Scientist: The target is a NIL domain-containing protein from Sphingomonas: MTVRFHVAGVASPDLPLRVLNLLAVRSIAVDEARVERDGDTYRIGVAVSGLEEGVAELLLAKMGALVLVESASLG

The starting nanobody, numbered sequentially along its chain, is: QLQLVESGGGLVQAGGSMRLSCAASGFTFILSMGWHRQAPGKQRELVAKISDGYIYLDDSVKGRFTISRDNTKNTVYLQMNSLKVEDTAVYYCAAGEHTYRYYREYWGQGTQVTVSS

Predicted starting complex, target first:
């Protein structure tokens, strides 16, 4: 099952790296990553296969705890 | 139904102090609360955030501003001391709501803080 994370936050170069690092430190392979700038906002999409629901919810909470993140959701 | 009500803004002389407060209602679970600010012609910036026992303060306000939260009232406070003219901005309260499927910050209407020299 493919889980998509949608993250929006302050357009800082660090934000996409911090989001992807949450996956990398857990050895989770990313199927797709997109970064789009909309003015002062970065919009980041990350697709991952094979995540259990509990792991996806944990990652979502970690994404929300990132200081630059203003929204995050599972799609 | 979700509501963030800021109070405490206004005019203050440089070197002075001011306390902002923001009460949240209608939220089920608030993961974080904080303050952003935006001066005319500038990008908005995160001033302070308190989340899961973690406190963030922007470098420009460290040692001068303190953030705290009263969980019984779902209220966040920003104590601003040693105010400078460059602290002049609209200050927005933010509350980050978390559910199983999303995290989203909601922002208040903002309160003007003006620091005169």

Colleague: All structures and binding effects here are computed predictions, not measurements.

Scientist: Take Y103S in the binder's CDR3 loop. The starting design has no reliable pose, so Tyr103's contacts are unknown. If this mutant were made, would it lose grip on the target?

Colleague: Yes, its predicted grip loosens. Serine gives up the aromatic ring, but the pose remains too uncertain to show what is lost. The start stays as our baseline.

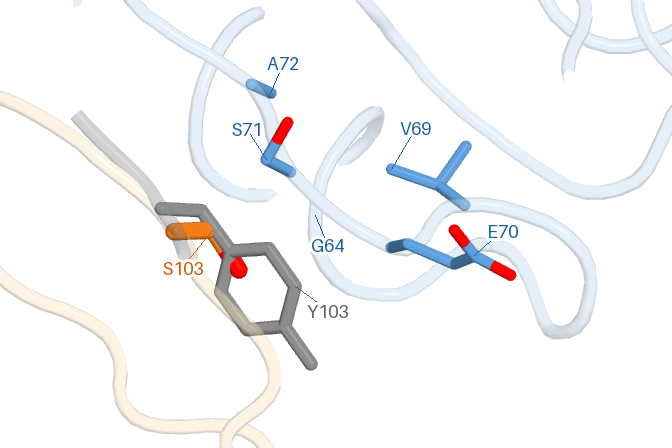
Y103S near target Gly64 and Val69 to Ala72, with the old side chain gray, the new one orange and target residues blue. Each close-up shows one of several predicted models, with close polar atoms joined by dashes; the text follows the consensus of the predictions, so the two can differ.

Scientist: R101D and E105N reverse one CDR3 charge and remove another, neither with a known partner. Does this mutant hold on more tightly?

Colleague: Seemingly not; its modelled grip loosens, so we drop it. With no dependable pose, contacts cannot explain why.

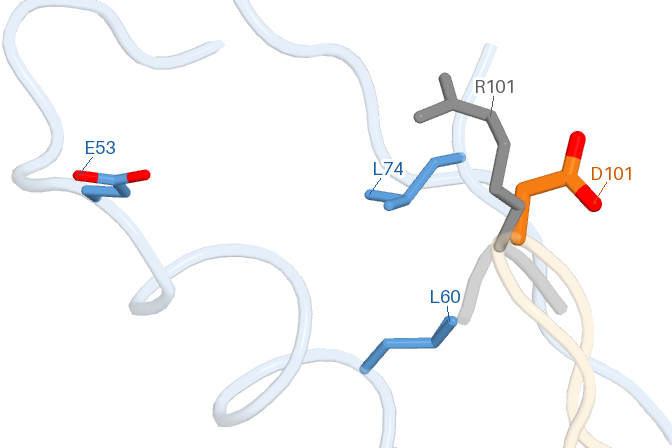
R101D with target Glu53, Leu60 and Leu74.

Scientist: Y103H puts a smaller, more polar ring at that unplaced tyrosine. Is it neutral as far as binding goes?

Colleague: Yes, about neutral in the prediction. His103 does rest against target Gly64 and form a backbone hydrogen bond with Ala72, but the baseline stays.

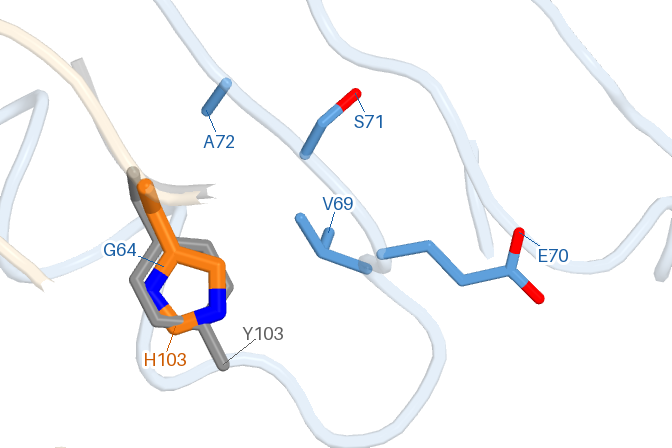
Y103H with target Gly64 and Val69 to Ala72.

Scientist: Y102M and Y103N remove adjacent CDR3 rings whose contacts are unresolved. Hypothetically, would they make binding worse or better?

Colleague: Worse, as computed, and neither is kept. Losing aromatic surface may matter, though there is no settled pose to support that.

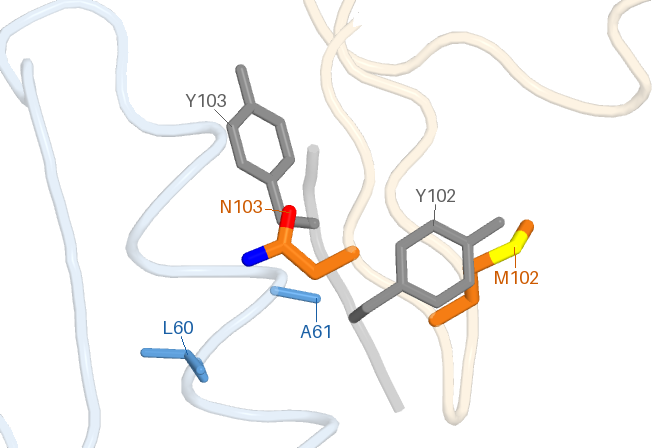
Y102M and Y103N near target Leu60 and Ala61, with the old binder laid onto the new pose.

Scientist: Y56N in CDR2 comes with R101F in CDR3, again with no established contacts. Do they leave affinity intact?

Colleague: No, predicted affinity drops, so the baseline holds. Placement remains uncertain, and neither mutation can be singled out.

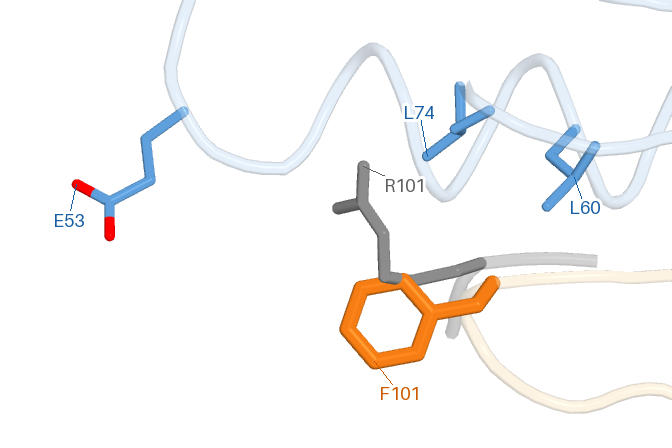
R101F with target Glu53, Leu60 and Leu74.

Scientist: K49Y replaces a CDR2 lysine whose partners are undefined. Does it compromise recognition of the target?

Colleague: Yes, modelled recognition suffers, and Lys49 stays. A rigid ring may substitute poorly for a flexible, charged chain, but no trustworthy pose shows how.

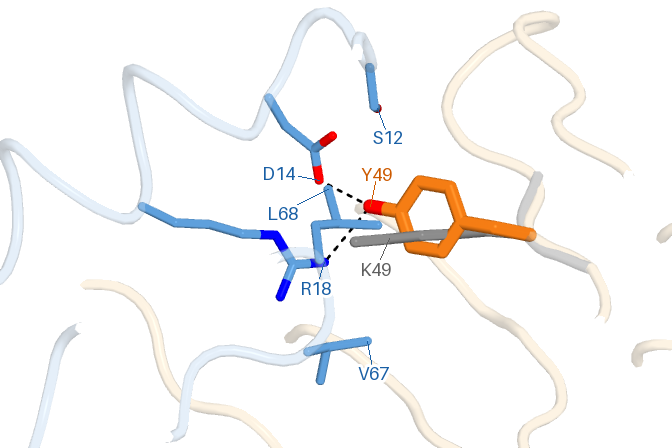
K49Y near target Asp14, Arg18, Val67 and Leu68, with the old binder laid onto the new pose.

Scientist: R101K and E105D keep the charges of those unplaced CDR3 residues. Would this mutant lose grip?

Colleague: Yes, its grip is expected to loosen, so we set it aside. The pose is still unclear, though charge alone seems insufficient at one or both positions.

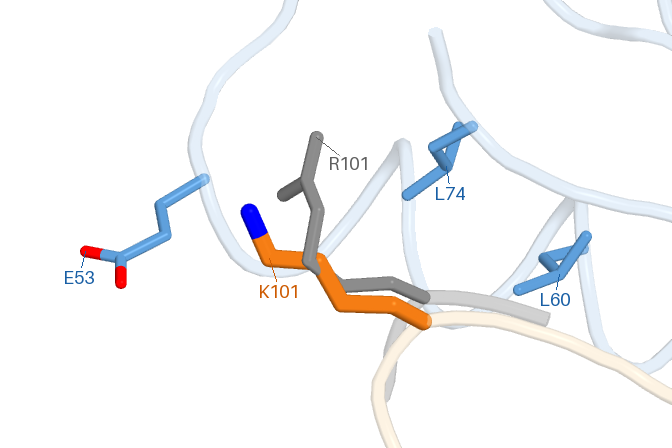
R101K with target Glu53, Leu60 and Leu74.

Scientist: H98L swaps a polar CDR3 histidine, contacts unknown, for leucine. Does this mutant hold the target more tightly?

Colleague: Seemingly yes; predicted binding improves, and it becomes the baseline. Leu98 packs against Leu60 and Ala61 on a target helix. Those side chains offer no hydrogen bonds, so a hydrocarbon partner probably suits them better than histidine.

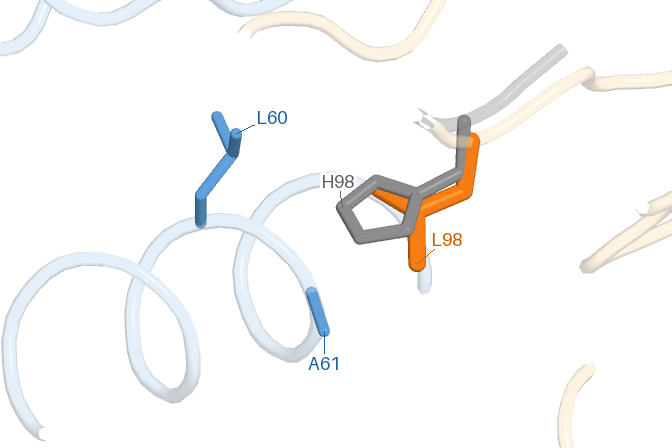
H98L with target Leu60 and Ala61.

Scientist: In CDR2, Ser51 grazes target Gly64 and Ala65, while binder Asp52 has no consistent contact. Is S51V with D52S a neutral change?

Colleague: No, it is predicted to be highly beneficial, and both join H98L in the baseline. Val51 packs against target Ala65, which Ser52 just brushes. Valine may cover that small nonpolar patch better, and losing aspartate may spare a charge from sitting beside it. Their contributions cannot be separated.

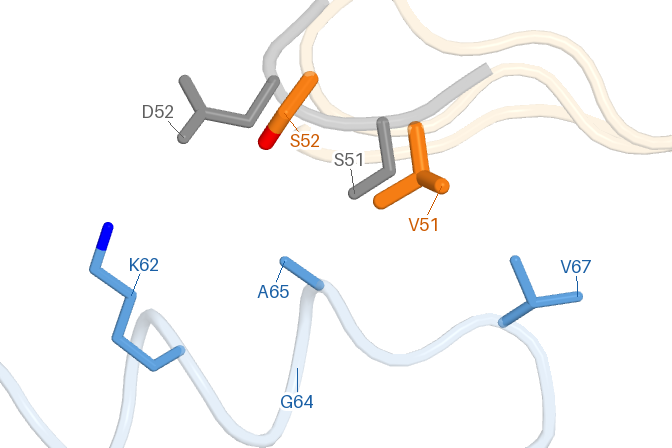
S51V and D52S with target Lys62, Gly64, Ala65 and Val67.

Scientist: In this baseline, Tyr103 lies across target Gly64, Val69, Glu70 and Ser71, and its backbone hydrogen-bonds to that of Ala72. Would Y103N make binding worse or better?

Colleague: Far worse, by prediction, so tyrosine stays. The mutant has no reliable pose. Glycine leaves room on a helix surface, and the broad ring probably fills the space between that helix and the neighboring strand as asparagine cannot.

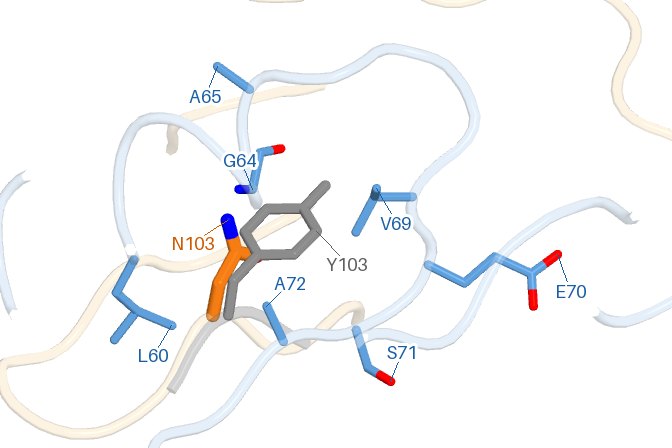
Y103N with target Leu60, Gly64, Ala65 and Val69 to Ala72.

Scientist: Pair Y103N with Y56G, which removes a CDR2 ring resting on target Val67. Is affinity left intact?

Colleague: No, computed affinity falls steeply, the pose becomes uncertain, and we keep neither. Since Y103N alone is so damaging, this says little about binder Tyr56.

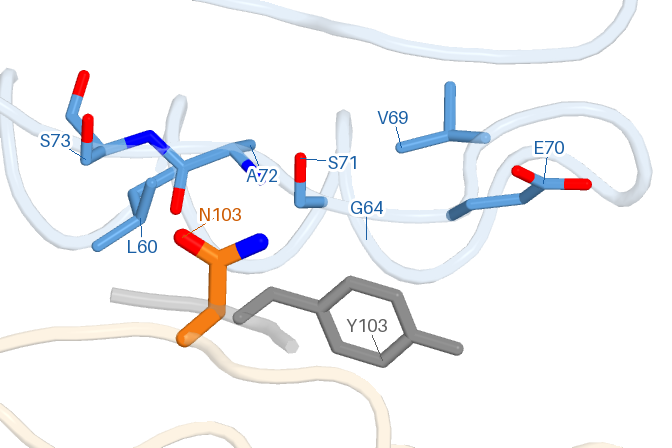
Y103N near target Gly64 and Val69 to Ser73, with the mutant laid onto the earlier design's pose.

Scientist: Binder Tyr102 leans on target Ser73. Binder Glu105 packs against target Glu70 and shares a backbone hydrogen bond with it, despite their like charges. Do Y102G and E105L compromise recognition?

Colleague: Yes, severely in the prediction, so the baseline stands. Leu105 keeps the bond and packing, but Gly102 only skims target Leu60, Ala72 and Ser73, and binder Arg101 loses its backbone bond to target Leu74. Flexible glycine may loosen the loop's pairing with the strand, outweighing any relief from repulsion, though leucine could share the blame.

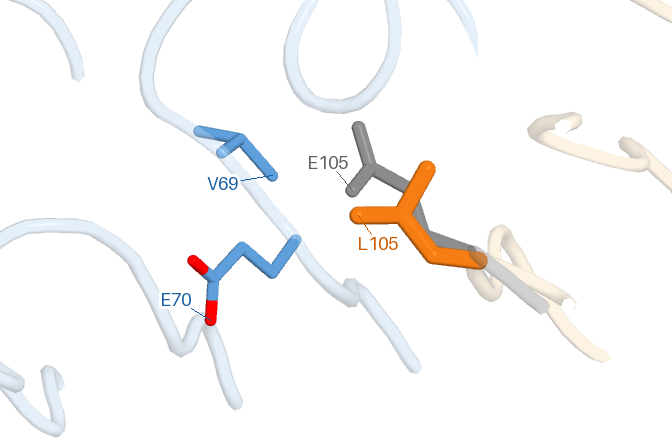
E105L with target Val69 and Glu70.

Scientist: Consider Y103H on the present baseline, where Tyr103 spans target Gly64 and Val69 to Ser71. Would it lose grip?

Colleague: Yes, its predicted grip loosens greatly, and it is not kept. No dependable pose remains. The same mutation is about neutral in the starting design, perhaps because there is little organized interface to lose there. Tolerance in one background need not transfer to another.

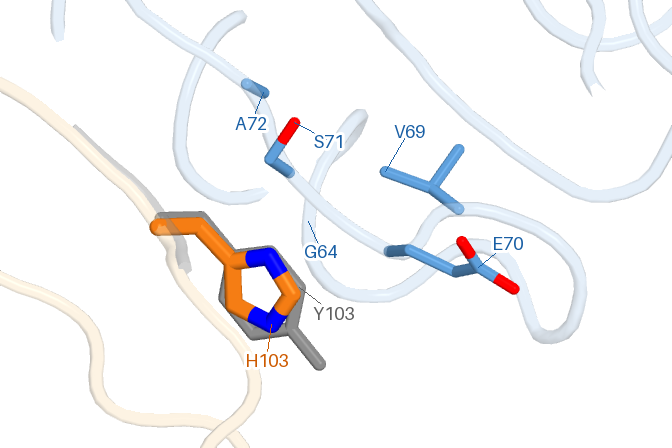
Y103H with target Gly64 and Val69 to Ala72.

Scientist: Y103D replaces that same ring with an acid, while E105N removes the charge beside target Glu70. Does this mutant hold on more tightly?

Colleague: Seemingly not; its modelled grip is far weaker and its placement unclear, so we discard it. Aspartate probably sacrifices packing while bringing a new negative charge near target Glu70, although its effect is not isolated.

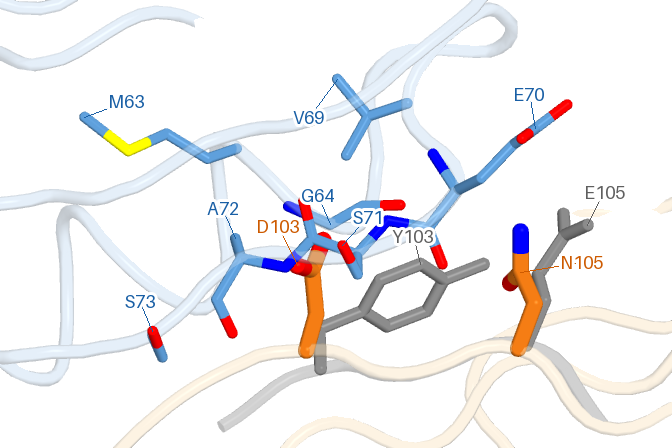
Y103D and E105N near target Gly64 and Val69 to Ser73, with the mutant laid onto the earlier design's pose.

Scientist: Binder Leu98 now sits against target Ala61, and Glu105 against target Glu70. Is L98A with E105N neutral for binding?

Colleague: No, it is predicted to be strongly detrimental, and the baseline stays. The pose is unresolved. Alanine may be too short to reach the helix, but E105N could also contribute.

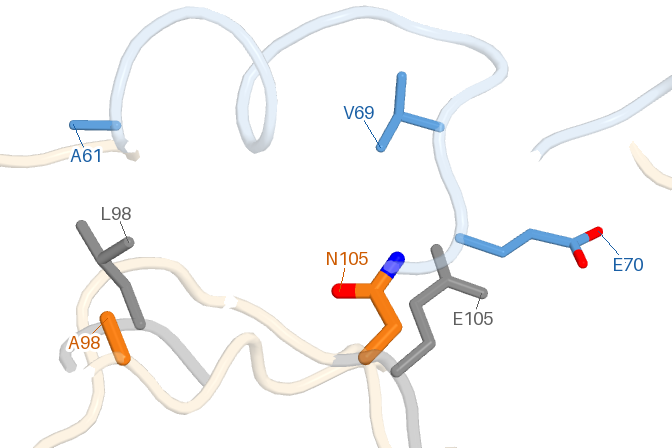
L98A and E105N with target Ala61, Val69 and Glu70.

Scientist: S52M enlarges a residue that brushes target Ala65, and L98G removes the side chain on target Ala61. Would binding be worse or better?

Colleague: Much worse, as computed, with no settled pose, so neither carries forward. This fits a need for nonpolar bulk at binder position 98, though glycine's flexibility or methionine's size may also matter.

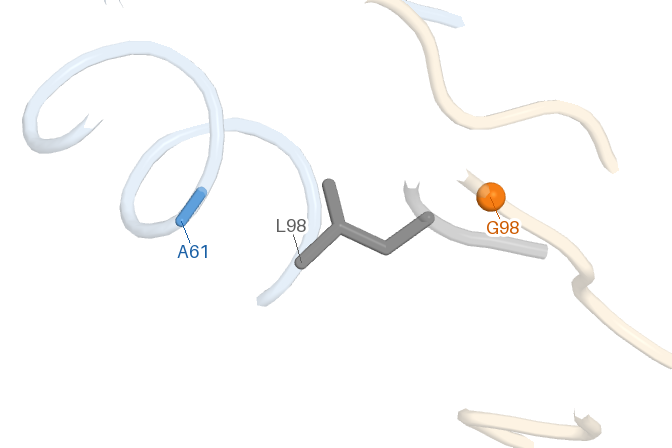
L98G with target Ala61.

Scientist: Y103L makes the residue over target Gly64 aliphatic, and E105K reverses the charge beside target Glu70. Does affinity stay intact?

Colleague: No, predicted affinity drops sharply, and we retain the baseline. Lysine could in principle attract target Glu70, but no reliable pose emerges. Possibly binder position 103 needs tyrosine's flat shape as well as nonpolar surface.

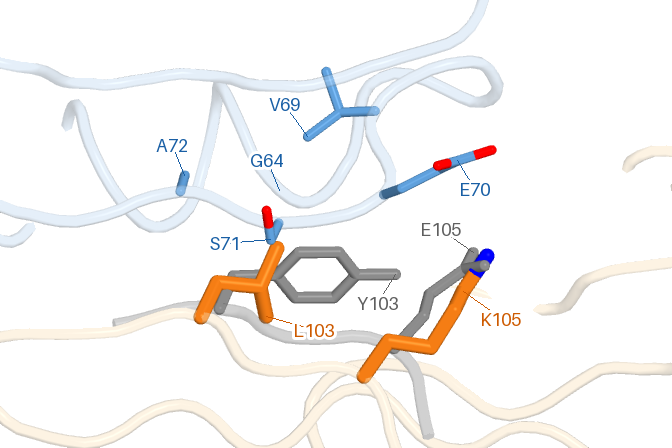
Y103L and E105K with target Gly64 and Val69 to Ala72.

Scientist: Tyr100 in CDR3 makes only glancing contact with target Glu57, Leu60 and Leu74. Does Y100F compromise recognition?

Colleague: No, modelled recognition is essentially unaffected, and the baseline is unchanged. Phe100 packs against target Glu57, and the tyrosine hydroxyl appears dispensable.

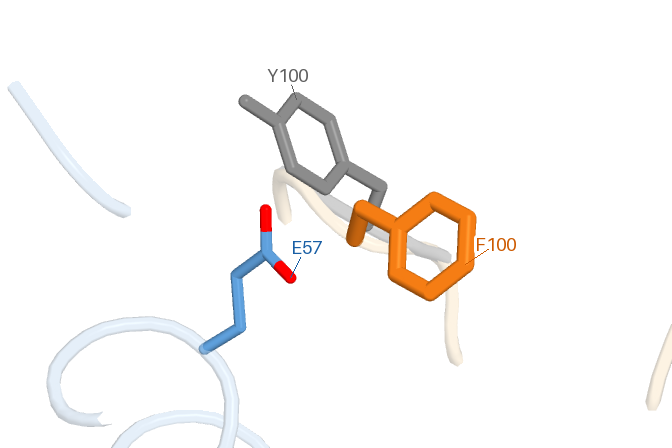
Y100F with target Glu57.

Scientist: Y100R changes that loosely engaged tyrosine, and Y102L replaces the ring on target Ser73. If this mutant were made, would it lose grip?

Colleague: No, its predicted grip tightens, and both mutations enter the baseline. Arg100 forms salt bridges with target Glu53 and Glu57 and packs against the latter. Leu102 only grazes target Leu60, Ala72 and Ser73, while binder Arg101 gains packing against target Leu74. A long, positive side chain plausibly suits two acids a helical turn apart, but neither mutation is assessed alone.

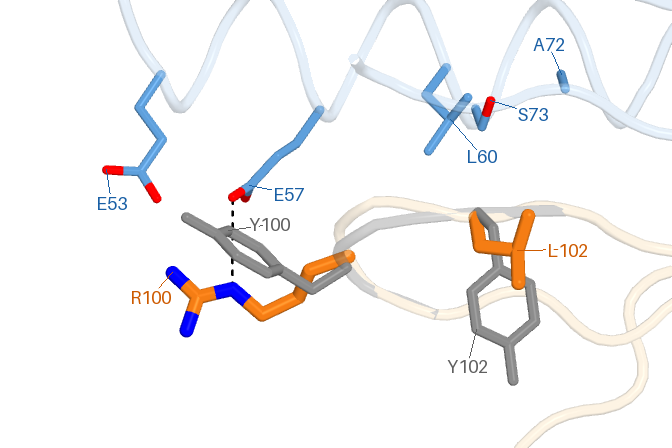
Y100R and Y102L with target Glu53, Glu57, Leu60, Ala72 and Ser73.

Scientist: Which design ranks best overall?

Colleague: The one carrying S51V, D52S, H98L, Y100R and Y102L. It has a confidently modelled interface and is predicted to bind far better than the start: QLQLVESGGGLVQAGGSMRLSCAASGFTFILSMGWHRQAPGKQRELVAKIVSGYIYLDDSVKGRFTISRDNTKNTVYLQMNSLKVEDTAVYYCAAGELTRRLYREYWGQGTQVTVSS

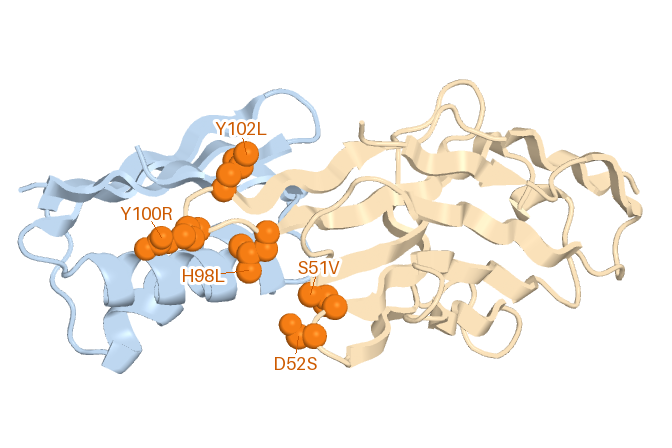
The final complex, with the target pale blue, the binder pale orange and side chains that differ from the start as orange spheres.

Scientist: What does this target want from a binder?

Colleague: The predictions favor a CDR3 that runs along the target's strand, with binder Arg101, Tyr103 and Glu105 making backbone hydrogen bonds to target Leu74, Ala72 and Glu70, respectively. Tyrosine at 103 is the best-supported side-chain preference, probably because it bridges strand and helix.

Along that helix, they favor matching the local chemistry: nonpolar Leu98 on target Ala61, Val51 on target Ala65, and positive Arg100 by target Glu53 and Glu57. Of those three, only leucine's benefit is isolated.

Around this core, binder Leu31 covers target Gly64 and Ala65, and binder Tyr56 and Lys49 pack against target Val67. The lysine also hydrogen-bonds to the backbone of target Val67 and Val69, and framework Gln43 to target Asp40.

The predictions argue against smaller residues at binder position 103 and against tyrosine at 49. Less directly, paired mutations warn against shrinking Leu98, putting glycine at 102, or replacing Arg101 or Glu105. Even though Glu105 sits beside a like charge, every mutant that changes it is predicted to bind worse.